Interviewer: The target is FeoA, a ferrous iron uptake system component from Cyclobacteriaceae: MTADQLKISHSAIIEDLIDSPLKVNLMELGFLPGKKITLQFKAPSNGPLAFLIENTLLALRKQEAALLQVKIIS

The starting antibody Fv, numbered sequentially along each chain, is: VH: QITLKESGPTLVKPTQTLTLTCTFSGFSLSITEILPSWIRQPPGKALEWLASILANDGKLNNPSLKSRLTVTKDTSKNQVVLTMTNMDPVDTATYYCARRNFIYLPFPTIDIWGQGTLVTVSS VL: DIQMTQSPSSLSTSVGDRVTITCRASQDIRNRLAWYQQKPGKAPKLLIYAASSLQSGVASRFSGSGSGTDFTFTISSLQPEDVATYFCQQDKKIPLTFGQGTKLEIK

Predicted starting complex, target first:
Amino acid sequence: MTADQLKISHSAIIEDLIDSPLKVNLMELGFLPGKKITLQFKAPSNGPLAFLIENTLLALRKQEAALLQVKIIS
Amino acid sequence: QITLKESGPTLVKPTQTLTLTCTFSGFSLSITEILPSWIRQPPGKALEWLASILANDGKLNNPSLKSRLTVTKDTSKNQVVLTMTNMDPVDTATYYCARRNFIYLPFPTIDIWGQGTLVTVSS
Amino acid sequence: DIQMTQSPSSLSTSVGDRVTITCRASQDIRNRLAWYQQKPGKAPKLLIYAASSLQSGVASRFSGSGSGTDFTFTISSLQPEDVATYFCQQDKKIPLTFGQGTKLEIK
Repeated sequence: MTADQLKISHSAIIEDLIDSPLKVNLMELGFLPGKKITLQFKAPSNGPLAFLIENTLLALRKQEAALLQVKIIS
Repeated sequence: QITLKESGPTLVKPTQTLTLTCTFSGFSLSITEILPSWIRQPPGKALEWLASILANDGKLNNPSLKSRLTVTKDTSKNQVVLTMTNMDPVDTATYYCARRNFIYLPFPTIDIWGQGTLVTVSS
Repeated sequence: DIQMTQSPSSLSTSVGDRVTITCRASQDIRNRLAWYQQKPGKAPKLLIYAASSLQSGVASRFSGSGSGTDFTFTISSLQPEDVATYFCQQDKKIPLTFGQGTKLEIK
């Protein structure tokens, strides 16, 4: 599944990033394979999703979060 | 119309525990896009971030103070509570509660602060 | 920890003058920087977020620029009501840290 499909307060491990022009930028923000992310907030109407990753908060657009392949852990 | 109000003791003796309450008005703490936060400012010095509360009552704490801080959220009372143990004169500061807001991208920004409460720690 | 160093620590200038305050981060923070105004006895007020974005309701004479480690805050034409302390804040890395502030006064 992809990170945009997480429920609020649920966590997942990033397994891979889908190839795209944004892949390097997402990796530079810290979205790397093996990292745990937790969805904190999802704005209505396809608005941004806020993740906790390594004790920092980062928001991604839905399209950007959909580039993160994840495995749910809680 | 949105206000944040800090309340609690203004004088605390060394070694005692400080408990401050922040009451939110005009906005509900059940909204997950809002991250209640505590910041302090010692007289004449830089502001120091203490903690932010996450969804599911998860917490981000300043690592230098982690063992002394507890923050909790009570959505039914629209309140956030800071507890800080083993107070010392160096902890004398104005304590602010604040609203971090995810409407700001790509990272949450503090957009509203309370008026602050001065807490003096002296023997 | 990421240290935020502001310059100058104080500044005295005339109404109508251009004011420039700088903030330097000890590490690359991209654009994860905000600027605040704090008047004596008052809570801080957000002016600029994401290094250069003006907060709603803030006068257009205030602006911010920069990226990475070097950031600038500007008041294009100083007004009497702008007497305050100004400080930056980074949100790149825990703990969130603030500049020590720049006290702005009128000659």

All structures and binding outcomes here are computed, with no experiment behind them.

Better, worse or tie: asparagine in place of both VH Tyr104 and VL Asp91?

Designer: Worse, by prediction. VH Tyr104 has no steady target contact and VL Asp91 only grazes target Thr56, yet the mutant cannot be placed reliably on the target. The contacts don't explain the loss.

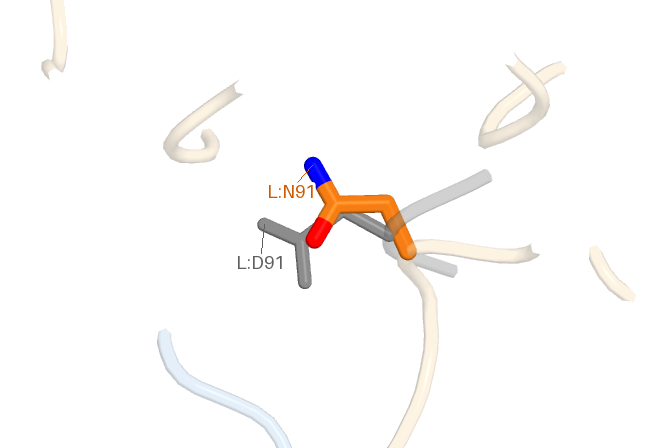
Asparagine in place of VL Asp91, with the old side chain gray, the new one orange, and no target residue (otherwise blue) near enough to draw. These views use one predicted model apiece and draw its polar contacts as dashes; a bond that most other predictions lack is treated as absent in the text.

Interviewer: True or false: valine in place of VH Leu60, with tryptophan in place of VH Phe107, boosts affinity.

Designer: False; predicted affinity goes down. VH Leu60 rests against target Leu52 and Leu57, and VH Phe107 brushes that same Leu57. Valine may be too short for this hydrophobic patch, but the mutant's placement is uncertain and neither change is isolated.

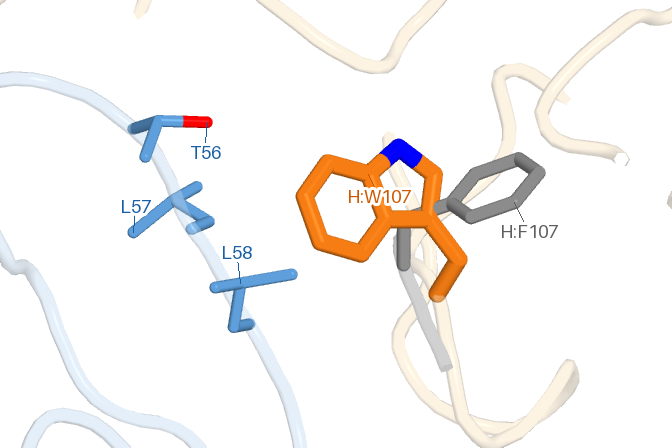
Tryptophan in place of VH Phe107, overlaid on the earlier pose beside target Thr56, Leu57 and Leu58.

Interviewer: What happens to engagement with phenylalanine in place of VH Glu33 and valine in place of VH Leu54?

Designer: It is expected to weaken. VH Glu33 lies against target Phe41, and VH Leu54 against target Gln40 and Leu57. With no dependable model of the mutant complex, I can't tell whether the added ring or the shorter side chain matters more.

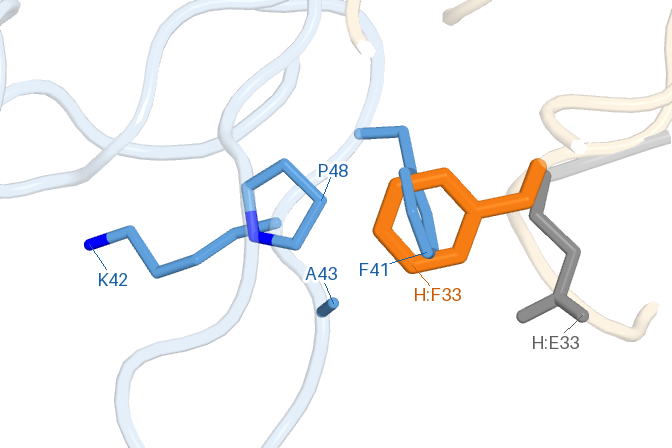
Phenylalanine in place of VH Glu33, overlaid on the earlier pose near target Phe41, Ala43 and Pro48.

Interviewer: Would I regret ordering leucine in place of VH Arg100 with tryptophan in place of VH Phe107?

Designer: No, predicted binding improves greatly, and this becomes the current lead. Both old CDR-H3 residues only skim target Leu57. VH Leu100 makes no steady contact, but VH Trp107 settles against target Leu29, Thr56 and Leu58, a largely nonpolar surface that plausibly suits a broad ring. VH Leu35, Phe102 and Leu105 also gain contacts, while VH Leu60 leaves target Leu52. Tryptophan appears in a losing pair too, so it can't take sole credit.

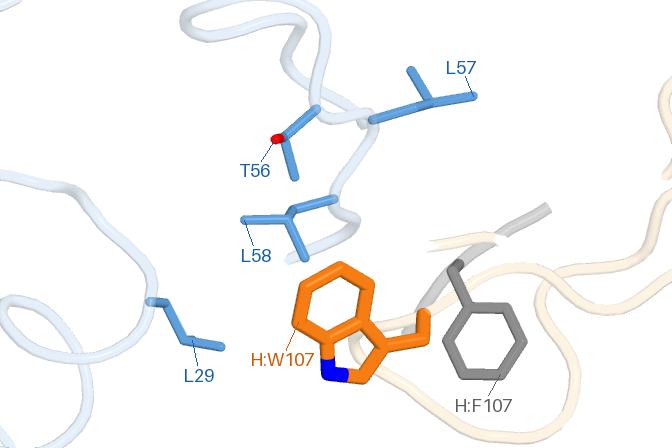
Tryptophan in place of VH Phe107, with target Leu29, Thr56, Leu57 and Leu58.

Interviewer: Is aspartate in place of VH Glu33, with serine in place of VL Arg30, harmful or helpful?

Designer: Very harmful, the prediction says. In the current lead, VH Glu33 touches target Pro48, and VL Arg30 hydrogen-bonds to the backbone of target Glu28, in a helix. Both contacts vanish. Aspartate keeps the charge, but both replacements are shorter, which suggests a problem of reach.

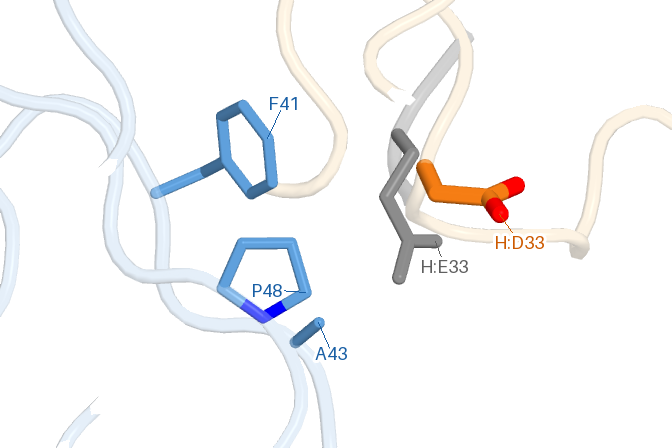
Aspartate in place of VH Glu33, near target Phe41, Ala43 and Pro48.

Interviewer: Would leucine in place of VH Pro106 and proline in place of VL Ile94 hurt the grip?

Designer: Yes, modelled binding weakens sharply, and no reliable binding arrangement emerges. VH Pro106 sits against target Leu29 and Leu58 and forms a backbone hydrogen bond with target Ala59. VL Ile94 similarly pairs backbones with target Asn55. Removing one proline and adding another could reshape both loops, and proline has no amide hydrogen to donate.

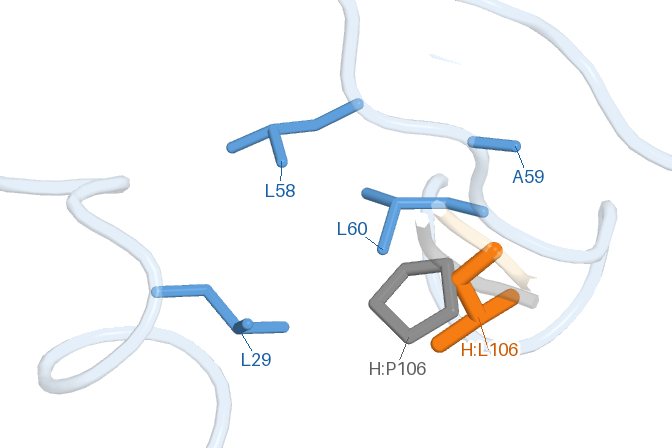
Leucine in place of VH Pro106, beside target Leu29, Leu58 and Ala59.

Interviewer: Better, worse or tie: valine in place of VH Leu54 and asparagine in place of VL Lys93?

Designer: Better, as computed, and both changes join the current lead. In CDR-L3, VL Asn93 keeps the contact with target Asn55 and adds a hydrogen bond to target Thr56, as does neighbouring VL Lys92. VH Val54 keeps target Phe41 but lets go of Gln40. A compact amide seems suited to the polar pair, though valine may contribute too.

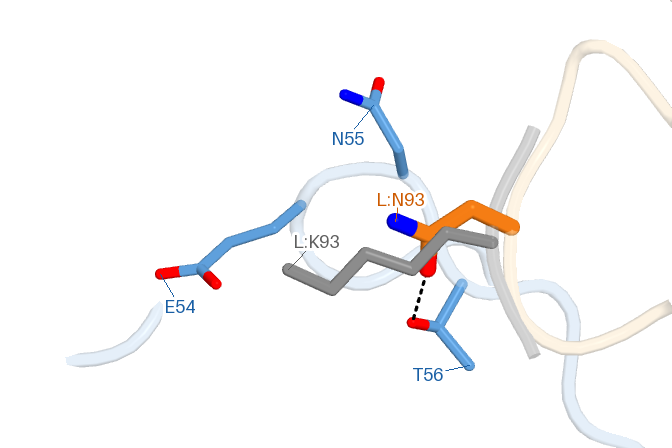
Asparagine in place of VL Lys93, with target Glu54, Asn55 and Thr56.

Interviewer: True or false: aspartate in place of VH Glu33, with glycine in place of VL Asn93, raises affinity.

Designer: False; predicted affinity falls steeply. VH Asp33 loses glutamate's contacts with target Phe41 and Pro48. VL Gly93, lacking a side chain, loses the hydrogen bond to target Thr56 and hardly meets Asn55. Either shortening could be responsible.

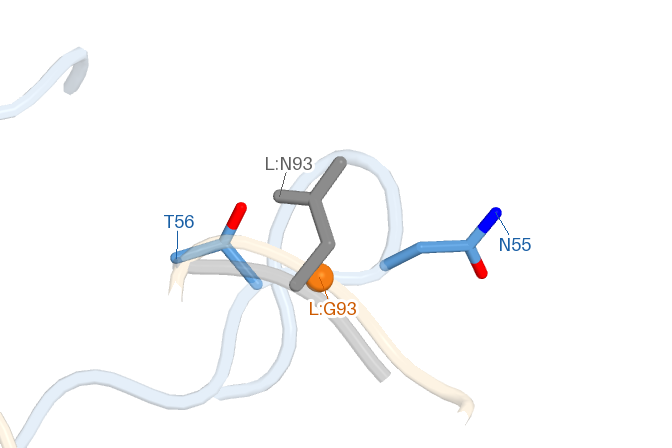
Glycine in place of VL Asn93, beside target Asn55 and Thr56.

Interviewer: How does engagement respond to phenylalanine in place of VH Trp107 and glutamine in place of VL Asn93?

Designer: It is predicted to weaken. The smaller ring still meets target Leu29, Thr56 and Leu58. Glutamine stays against target Asn55 but loses the hydrogen bond to Thr56, perhaps because its extra carbon misplaces the amide. VH Leu105 also leaves target Ala59 and Arg61, so the cost may be spread around.

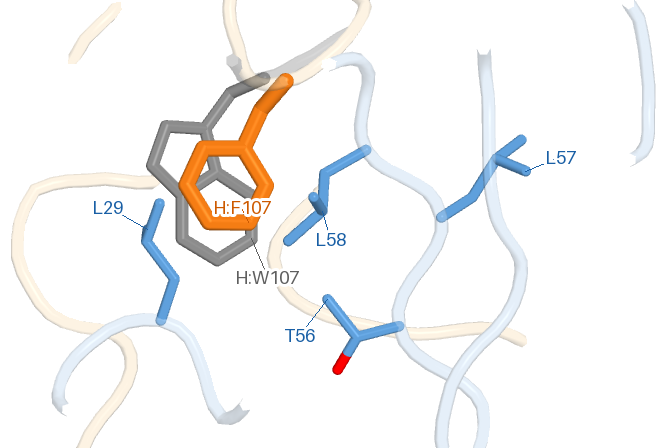
Phenylalanine in place of VH Trp107, with target Leu29, Thr56, Leu57 and Leu58.

Interviewer: Would I regret ordering proline in place of VH Thr32 with phenylalanine in place of VH Val54?

Designer: Probably; computed binding gets worse. VH Pro32 trades target Pro44 for Phe41 and Ala43. VH Phe54 spreads beyond target Phe41 to Gln40, Ala50 and Leu57. The mutant touches more of the target, so the contacts alone don't account for the decline.

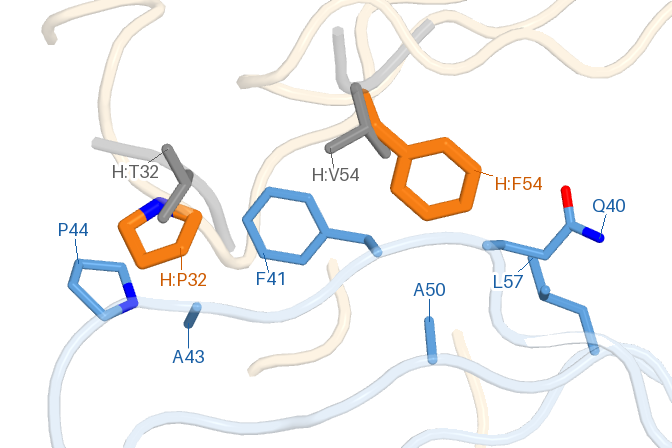
Phenylalanine in place of VH Val54 and proline in place of VH Thr32, near target Gln40, Phe41, Ala43 and Leu57.

Interviewer: Is leucine in place of VL Ile94 harmful or helpful?

Designer: Severely harmful in the model. The backbone hydrogen bond with target Asn55 survives, but the packing against target Leu52 and Asn55 goes, and VH Leu60, Phe102 and Leu105 lose contacts too. These side chains are isomers, so shape is the likely issue: isoleucine branches nearer the backbone.

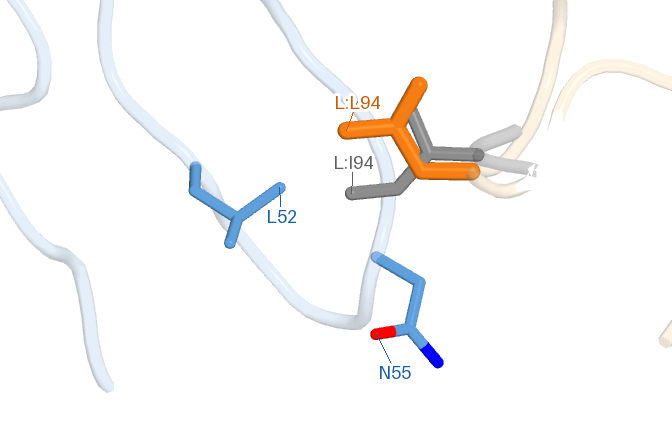
Leucine in place of VL Ile94, beside target Leu52 and Asn55.

Interviewer: Would methionine in place of VH Phe102 and isoleucine in place of VH Pro106 hurt the grip?

Designer: Yes, predicted binding is much weaker, with no trustworthy placement. VH Phe102 covers target Ala50, Leu57, Leu58 and Ala59, all in strands, while VH Pro106 bonds to that alanine's backbone. Giving up either rigid ring may unsettle CDR-H3 on this hydrophobic surface.

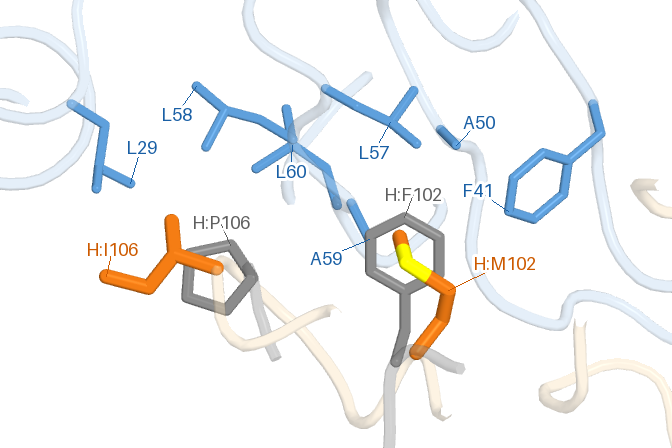
Methionine in place of VH Phe102 and isoleucine in place of VH Pro106, with target Leu29, Ala50, Leu57, Leu58 and Ala59.

Interviewer: Better, worse or tie: glutamate in place of VH Thr32 and arginine in place of VH Leu105?

Designer: Far worse, by prediction. VH Thr32 touches target Pro44, and VH Leu105 lies along target Ala59 and Arg61. The new arginine might repel target Arg61, and either new charge could be costly to bury, but the mutant complex is too uncertain to tell.

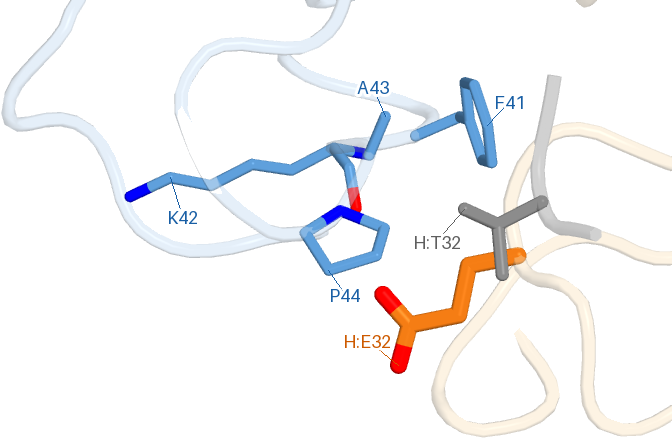
Glutamate in place of VH Thr32, near target Phe41, Lys42, Ala43 and Pro44.

Interviewer: True or false: proline in place of VH Thr32, on its own, boosts affinity.

Designer: True, predicted affinity goes up, making this the current lead. In CDR-H1, VH Pro32 keeps target Pro44 and adds Phe41 and Ala43, while VH Glu33 also reaches that alanine. The nonpolar ring appears to suit this patch. That points to VH Phe54 as the liability in the earlier pairing with proline.

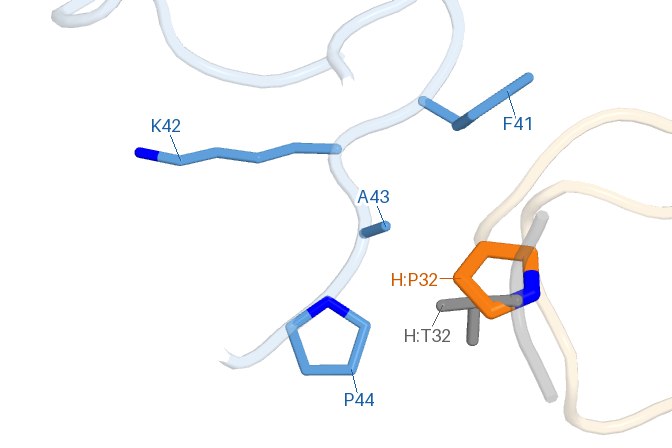
Proline in place of VH Thr32, with target Phe41, Lys42, Ala43 and Pro44.

Interviewer: What does methionine in place of VH Pro106 do to engagement?

Designer: Much weaker engagement is expected. Proline meets target Leu29, Leu58 and Ala59, whereas the mutant has no convincing bound position. This change stands alone, so proline itself evidently matters. Methionine, leucine and isoleucine are all hydrophobic and all appear here in losing mutants, suggesting that proline's backbone constraint is what counts.

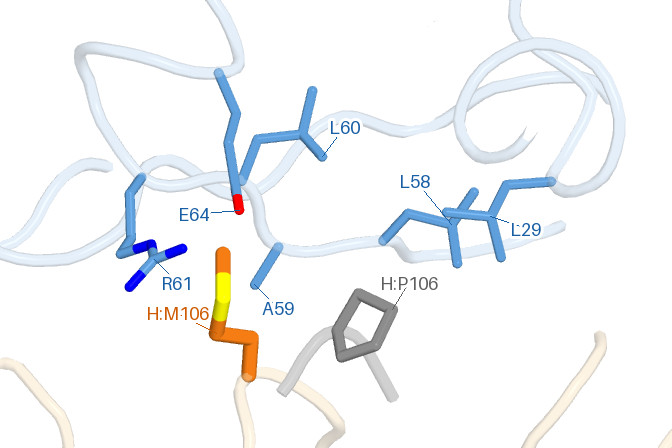
Methionine in place of VH Pro106, near target Leu29, Leu58, Ala59 and Arg61.

Interviewer: Would I regret ordering methionine in place of VL Arg30 with threonine in place of VL Lys92?

Designer: Probably; modelled binding gets far worse. Methionine's side chain cannot replace arginine's hydrogen bond to the backbone of target Glu28. VL Thr92 keeps its backbone bond to target Thr56 but loses lysine's additional one, and VH Pro32 slips off target Phe41. Long hydrogen-bond donors seem useful here, though the two changes can't be separated.

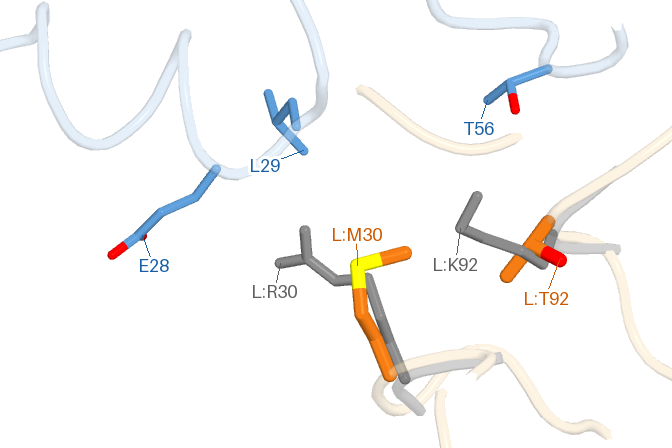
Threonine in place of VL Lys92 and methionine in place of VL Arg30, with target Glu28, Leu29 and Thr56.

Interviewer: Which design comes out best overall?

Designer: The one with proline in place of VH Thr32, valine in place of VH Leu54, leucine in place of VH Arg100, tryptophan in place of VH Phe107 and asparagine in place of VL Lys93. Its interface is confidently modelled, and it is predicted to bind far better than the start: VH: QITLKESGPTLVKPTQTLTLTCTFSGFSLSIPEILPSWIRQPPGKALEWLASIVANDGKLNNPSLKSRLTVTKDTSKNQVVLTMTNMDPVDTATYYCARLNFIYLPWPTIDIWGQGTLVTVSS VL: DIQMTQSPSSLSTSVGDRVTITCRASQDIRNRLAWYQQKPGKAPKLLIYAASSLQSGVASRFSGSGSGTDFTFTISSLQPEDVATYFCQQDKNIPLTFGQGTKLEIK

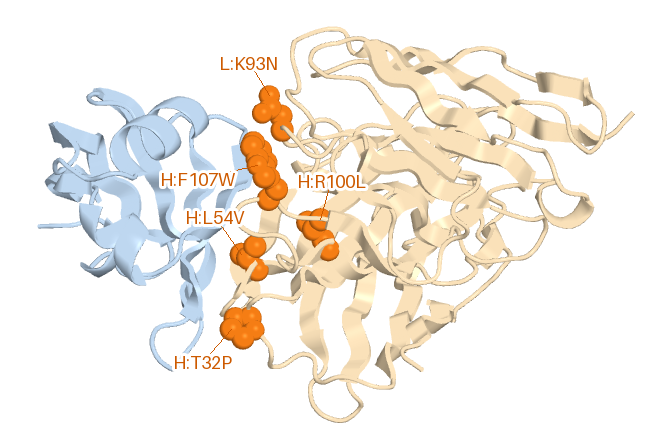
The whole final complex, with the target pale blue, the binder pale orange, and side chains that differ from the start as orange spheres.

Interviewer: What does this target want from a binder?

Designer: The predictions favor a hydrophobic CDR-H3 across target Leu29 and Leu57 to Ala59: an aromatic ring at VH 102, leucine at VH 105, proline at VH 106 with its backbone bond, and tryptophan at VH 107, accompanied by VH Leu100. Around target Gln40 to Pro48, they favor proline at VH 32, glutamate's reach at VH 33 and a modest aliphatic side chain at VH 54.

From VL, they favor well-placed hydrogen bonds, with Arg30 reaching target Glu28 and both Lys92 and Asn93 reaching target Thr56, plus the shape of VL Ile94 against target Leu52 and Asn55.

The clearest things to avoid are replacing VH Pro106, putting leucine at VL 94 and putting phenylalanine at VH 54. Paired changes also argue, less directly, against shortening VH Glu33, removing the VL hydrogen-bonding side chains, or adding charge at VH 32 and 105.